User: A tryptophan sits on a helix of the bacterial divalent-cation tolerance protein CutA, with charged residues nearby. That patch is my target, and the binder is a nanobody.

Target sequence: MSEHYVLFITTGSKEEADKISRGLVEDKLAFCVNAIPGIQSTYYWEGKIHVDEEFLLIVKTRKDRYDALETWVKINHSYEVPEIIALPIEQGLPAYLSGIDDWVTKKE

Starting nanobody: QVQLVESGGGLVQAGGSLRLSCAASGSISSDRYTGWYRQAPGKQRELVAAIASDGYIAYADSVKGRFTLSRDNAKNTVYLQMNSLKPEDTAVYYCNVRSYESYWGQGTQVTVSS

How do they meet?

Reply: Numbered sequentially along each chain, that residue is the target's Trp72. The binder's Tyr56 and Ala58, in CDR2, rest against it, while its Asp54 pairs with the target's Arg65. All structures and outcomes here come from computer modelling, with no experiment behind them. Each mutant is compared with the template, the best design so far.

User: Predict the consequence of Ala50Thr, Ser53Phe and Arg98Glu for target engagement.

Reply: Probably far weaker engagement, with no reliable binding arrangement predicted. In the template, Ala50 grazes the target's Thr71 and Ile75, Ser53 hydrogen-bonds to its Asp67, and Arg98 lies near its similarly charged Lys74. Phenylalanine cannot keep that hydrogen bond, and threonine may crowd the helix, but their effects cannot be separated from the charge reversal.

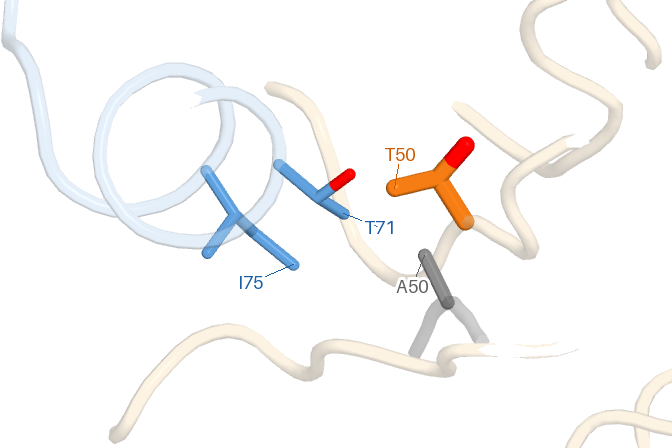
Ala50Thr beside the target's Thr71 and Ile75, with the old side chain gray, the new one orange and target residues blue. The close-ups each come from a single predicted structure, whose polar contacts are dashed; a bond that most other predictions lack is treated as absent in the text.

User: Would Tyr33Gly tighten or loosen the grip?

Reply: Tighten it, according to the prediction, so this becomes the template. The CDR1 tyrosine packs against the target's Lys74, and glycine makes no lasting contact. However, the binder's Arg98 gains a salt bridge to the target's Glu70. Removing the ring may give that arginine room to reach its partner.

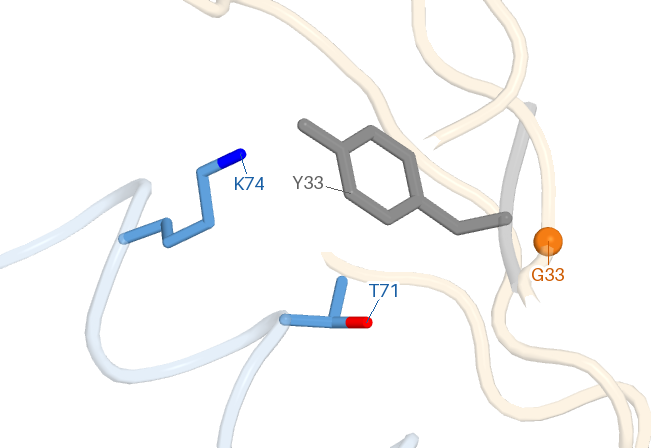
Tyr33Gly near the target's Thr71 and Lys74.

User: Could you advise whether Arg32Lys, Gly33Ser and Ser102Asp together weaken or strengthen the grip?

Reply: They are predicted to strengthen it, and all three carry forward. Lys32 keeps the arginine's salt bridge to the target's Asp67 and also packs against it. Ser33 brushes the target's Thr71 and Lys74, while position 102 has no steady contact in either form. A closer CDR1 fit is plausible, though no single substitution can take the credit.

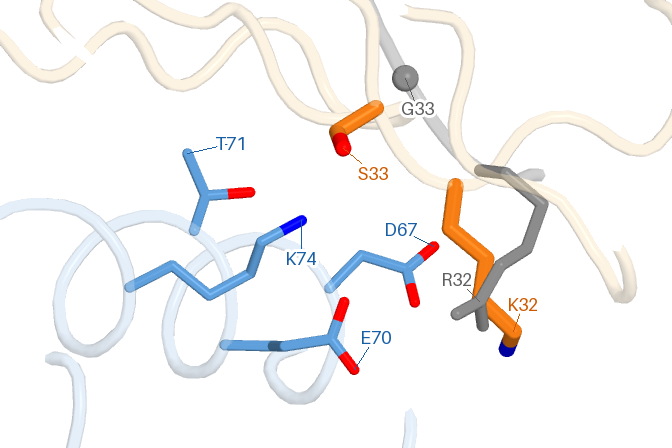
Arg32Lys and Gly33Ser with the target's Asp67, Glu70, Thr71 and Lys74.

User: Report the expected binding outcome of Asp54Ser, Tyr56Arg and Tyr59Pro.

Reply: Likely severely impaired relative to the template, with no dependable pose. Serine gives up the salt bridge to the target's Arg65. Arginine replaces a ring that packs on the target's Leu29, Ala68 and Trp72 and hydrogen-bonds to its Asp27. Tyr59 only skims the target's Ile75, but proline could distort the backbone there.

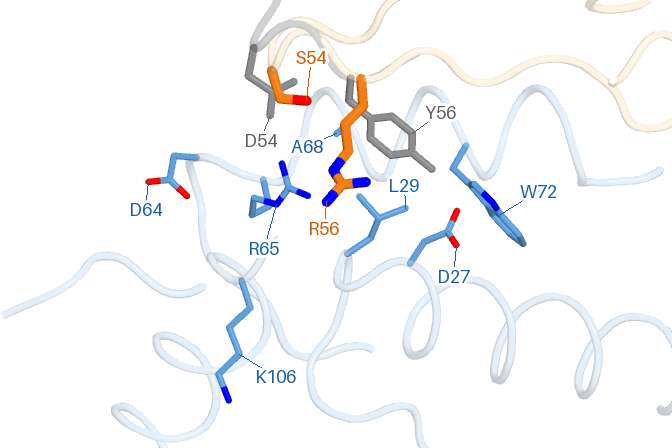
Tyr56Arg and Asp54Ser, overlaid on the template's pose, near the target's Asp27, Leu29, Arg65 and Trp72.

User: Is Asp31Ala harmful or helpful?

Reply: Neither, apparently: predicted binding is about the same, and the template keeps Asp31. Neither side chain has a stable contact with the target, which probably explains the indifference.

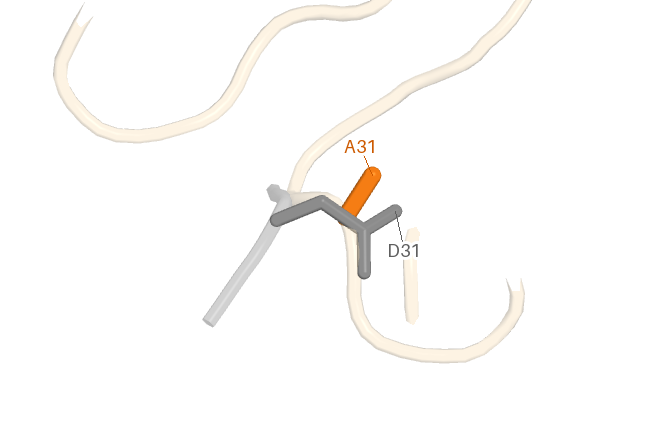
Asp31Ala, with no target residue near enough to draw.

User: If Ala50Thr, Ser53Lys and Tyr59Arg were the only differences from the template, would binding remain the same?

Reply: No, it is expected to decrease sharply, and the model finds no convincing complex. Lysine might seem a good partner for the target's Asp67, but it is much longer than the serine that hydrogen-bonds there. Positions 50 and 59, both lightly touching the target's Ile75, also change, so the cause remains open.

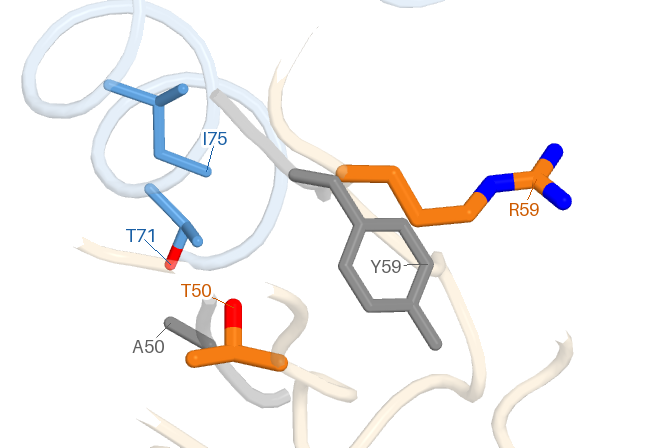
Ala50Thr and Tyr59Arg beside the target's Thr71 and Ile75.

User: What does Arg98Leu do to target engagement?

Reply: Probably weakens it, the model says. Leucine in this CDR3 position removes the like-charge pairing with the target's Lys74, packs against Thr71 and Lys74, and makes a backbone hydrogen bond to the latter. Yet the salt bridge to the target's Glu70 disappears, as does the packing of the binder's Lys32 on Asp67. Those losses seem to outweigh the new contacts.

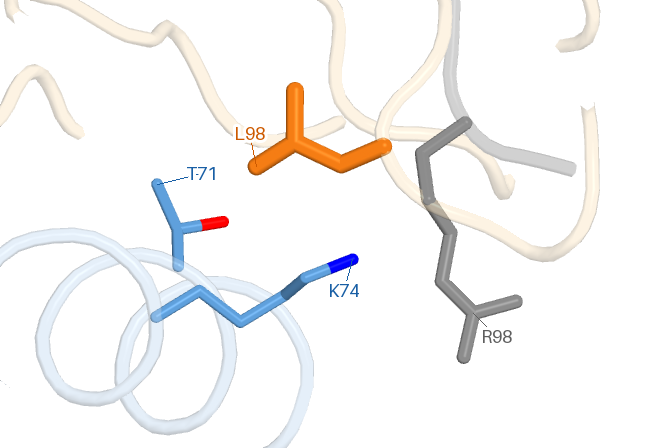
Arg98Leu near the target's Thr71 and Lys74, with the template overlaid on the mutant's pose.

User: Would Lys32Tyr tighten or loosen the hold?

Reply: Loosen it, by prediction. Lysine offers the target's Asp67 both packing and an opposite charge, whereas the neutral tyrosine finds no steady partner. The template keeps its lysine.

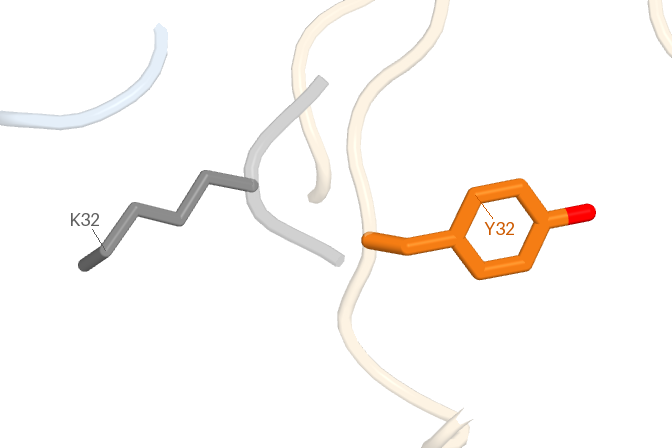
Lys32Tyr, with the template overlaid on the mutant's pose and no target residue within drawing range.

User: Do Ala50Asp, Ala52Glu and Asp54Pro weaken or strengthen the grip?

Reply: They weaken it greatly in the model, which cannot place the binder with confidence. Ala52 sits against the target's Asp67 and Ala68, so glutamate would bring bulk and negative charge up to an acidic residue. Aspartate puts another charge by the target's Thr71 and Ile75, and proline removes the bridge to its Arg65. Any of these could contribute.

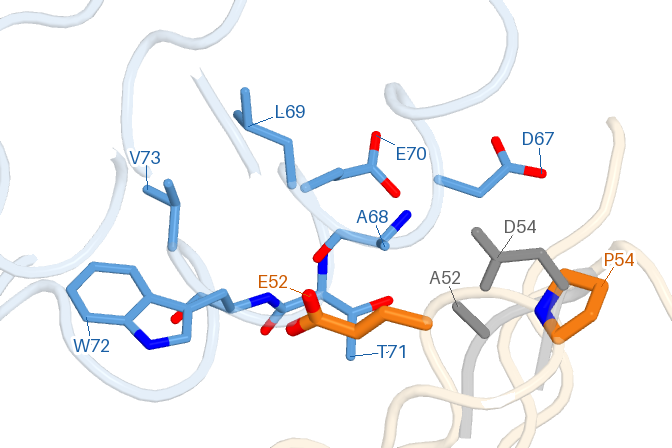
Ala52Glu and Asp54Pro, overlaid on the template's pose, along the target's helix from Asp67 to Val73.

User: What is the expected binding outcome of Ala52His?

Reply: Likely much impaired relative to the template, and no trustworthy pose emerges. This substitution comes alone, so position 52 itself matters. Alanine's methyl group fits against the target's Asp67 and Ala68, where an imidazole ring probably lacks room.

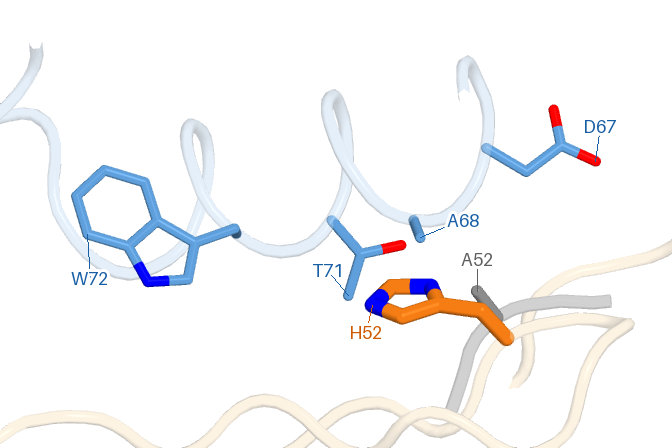
Ala52His, overlaid on the template's pose, facing the target's Asp67, Ala68, Thr71 and Trp72.

User: Is Asp54Ser on its own harmful or helpful?

Reply: Very harmful, apparently, as the prediction no longer settles on a binding pose. Serine is short and neutral, and cannot form aspartate's salt bridge with the target's Arg65. This substitution alone could account for the result of the earlier mutant containing it, which therefore says little about Tyr56Arg or Tyr59Pro.

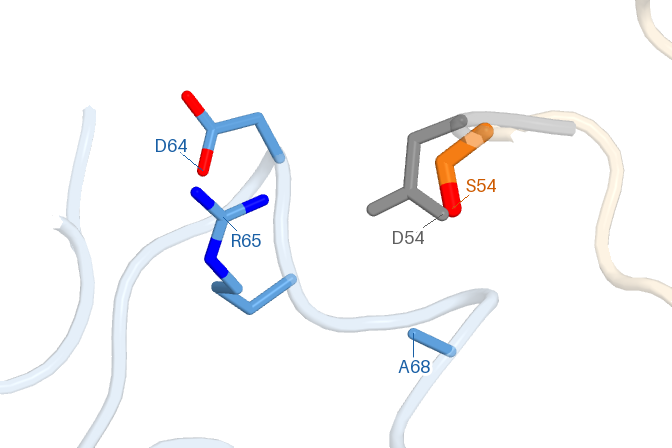
Asp54Ser near the target's Asp64, Arg65 and Ala68.

User: With only Tyr56Phe, Ser99Thr and Tyr100Asp changed, would binding remain the same?

Reply: No, it is predicted to increase, making this the new template. Phe56 loses the hydrogen bond to the target's Asp27 but keeps the packing on Leu29, Ala68 and Trp72, so the hydroxyl looks dispensable. Positions 99 and 100 make no persistent contact before or after, and the binder's framework Gln44 gains packing on the target's Glu80. These contacts do not reveal which substitution helps.

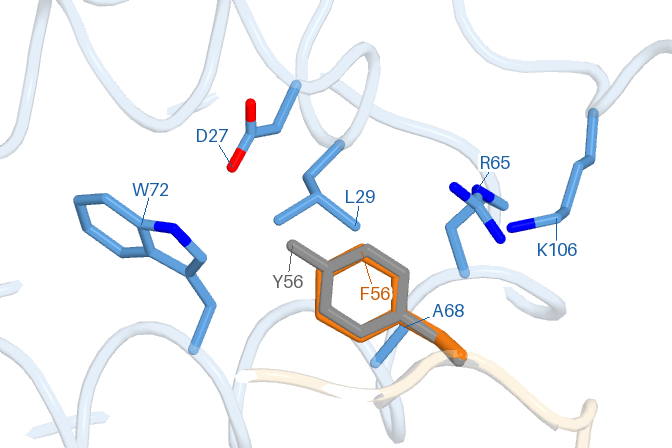
Tyr56Phe among the target's Asp27, Leu29, Ala68 and Trp72.

User: Predict how Ala52Val affects target engagement.

Reply: Probably weaker engagement, so alanine stays. Valine still touches the target's Asp67 and Ala68 and reaches Thr71 too, but the binder's neighbouring Ser53 loses its hydrogen bond to Asp67. The branched side chain may prop the loop away from the helix. As with histidine, extra size seems costly here.

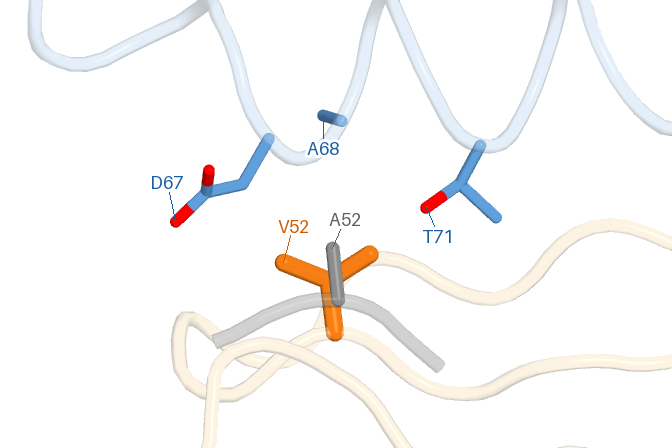
Ala52Val against the target's Asp67, Ala68 and Thr71.

User: Would Ala52Ile, Ser53Phe and Tyr59Glu tighten or loosen the grip?

Reply: Loosen it drastically, the model suggests, leaving no credible pose. Isoleucine is larger than valine in that snug spot, phenylalanine cannot hydrogen-bond to the target's Asp67, and glutamate adds charge near its Ile75. Crowding is a reasonable guess, though the three are confounded.

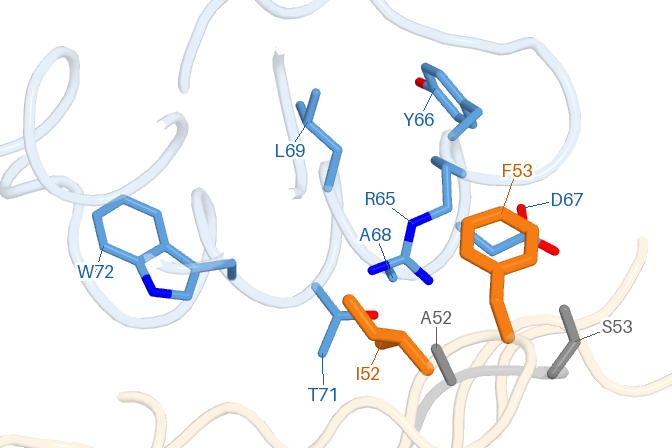
Ala52Ile and Ser53Phe, overlaid on the template's pose, near the target's Arg65, Asp67, Ala68 and Thr71.

User: Can you tell me whether Phe56Leu, Ala58Phe and Tyr59Asp weaken or strengthen the hold?

Reply: They are predicted to weaken it greatly, and the binder's placement becomes uncertain. The template meets the target's Trp72 with a ring at 56 and a methyl group at 58. Moving the ring to 58 may overfill one spot while leucine underfills the other. The new charge near the target's Ile75 could also contribute.

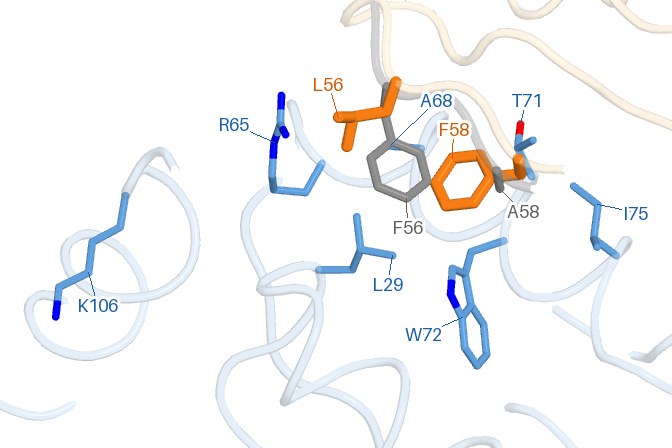
Ala58Phe and Phe56Leu around the target's Leu29, Ala68, Trp72 and Ile75.

User: Give the expected binding outcome of Ala52Pro, Asp54Ser and Arg98Lys.

Reply: Likely far below the template, without a well-defined complex. Asp54Ser again removes the bridge to the target's Arg65, and does comparable damage alone. Little can therefore be inferred about proline against the target's Asp67 and Ala68, or whether lysine can replace arginine opposite its Glu70.

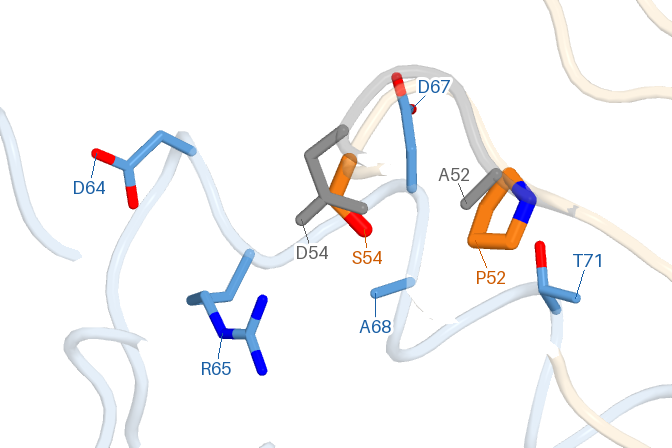
Asp54Ser and Ala52Pro, overlaid on the template's pose, near the target's Arg65, Asp67 and Ala68.

User: Are Ser33Asp, Ala50His and Arg98Gln harmful or helpful?

Reply: Strongly harmful, apparently, with no firm pose predicted. Ser33 and Ala50 both lightly touch the target's Thr71, where their larger replacements may not fit, and glutamine lacks the charge to bridge to its Glu70. Their individual shares are unknown.

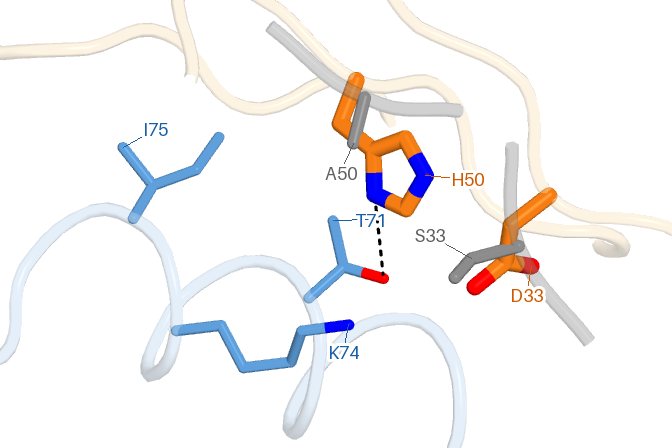
Ala50His and Ser33Asp beside the target's Thr71, Lys74 and Ile75.

User: If Asp54Asn were the only difference from the template, would binding remain the same?

Reply: No, it is expected to fall steeply, again without a reliable pose. Asparagine has nearly the shape of aspartate and can hydrogen-bond, but it is neutral. Together with the serine result, this suggests that the target's Arg65 needs a negatively charged partner.

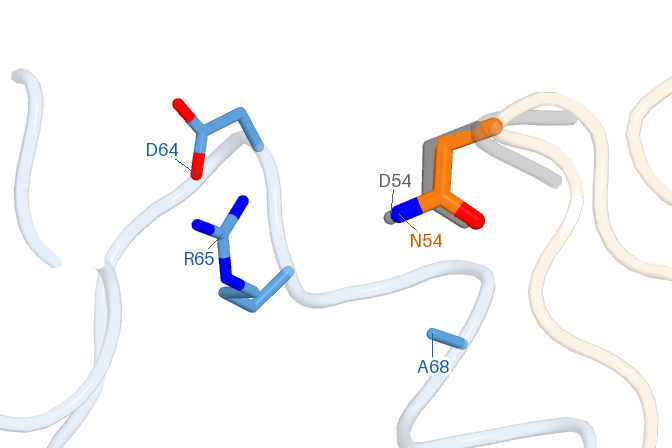
Asp54Asn near the target's Asp64, Arg65 and Ala68.

User: Which design comes out best overall?

Reply: The template carrying Arg32Lys, Tyr33Ser (by way of glycine), Tyr56Phe, Ser99Thr, Tyr100Asp and Ser102Asp. It is predicted to bind far better than the starting nanobody, and its interface is modelled with confidence.

Final nanobody: QVQLVESGGGLVQAGGSLRLSCAASGSISSDKSTGWYRQAPGKQRELVAAIASDGFIAYADSVKGRFTLSRDNAKNTVYLQMNSLKPEDTAVYYCNVRTDEDYWGQGTQVTVSS

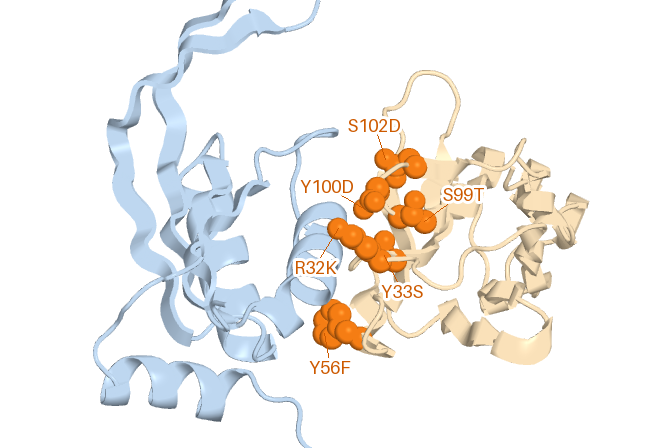
The whole final complex, with the target pale blue, the binder pale orange and side chains that differ from the start as orange spheres.

User: What does this target want from a binder?

Reply: The predictions favor a closely fitting CDR2: aspartate at 54 for the target's Arg65, alanine at 52 against its Asp67 and Ala68, and an aromatic ring at 56 on its Leu29, Ala68 and Trp72. The best design also keeps Ser53 hydrogen-bonded to Asp67, Ala58 on Trp72, and Ala50, though these three change only in combinations. Its framework Leu47 packs on the target's Lys74 and Ile75, and Gln44 on Glu80.

Outside CDR2, they favor a small residue at 33 and positive side chains facing the target's acids: Arg98 for Glu70, and Lys32 beside Asp67, although the final model shows only packing for that lysine. They disfavor neutralizing position 54, enlarging 52, tyrosine at 32, and trading the salt bridge at 98 for hydrophobic contact.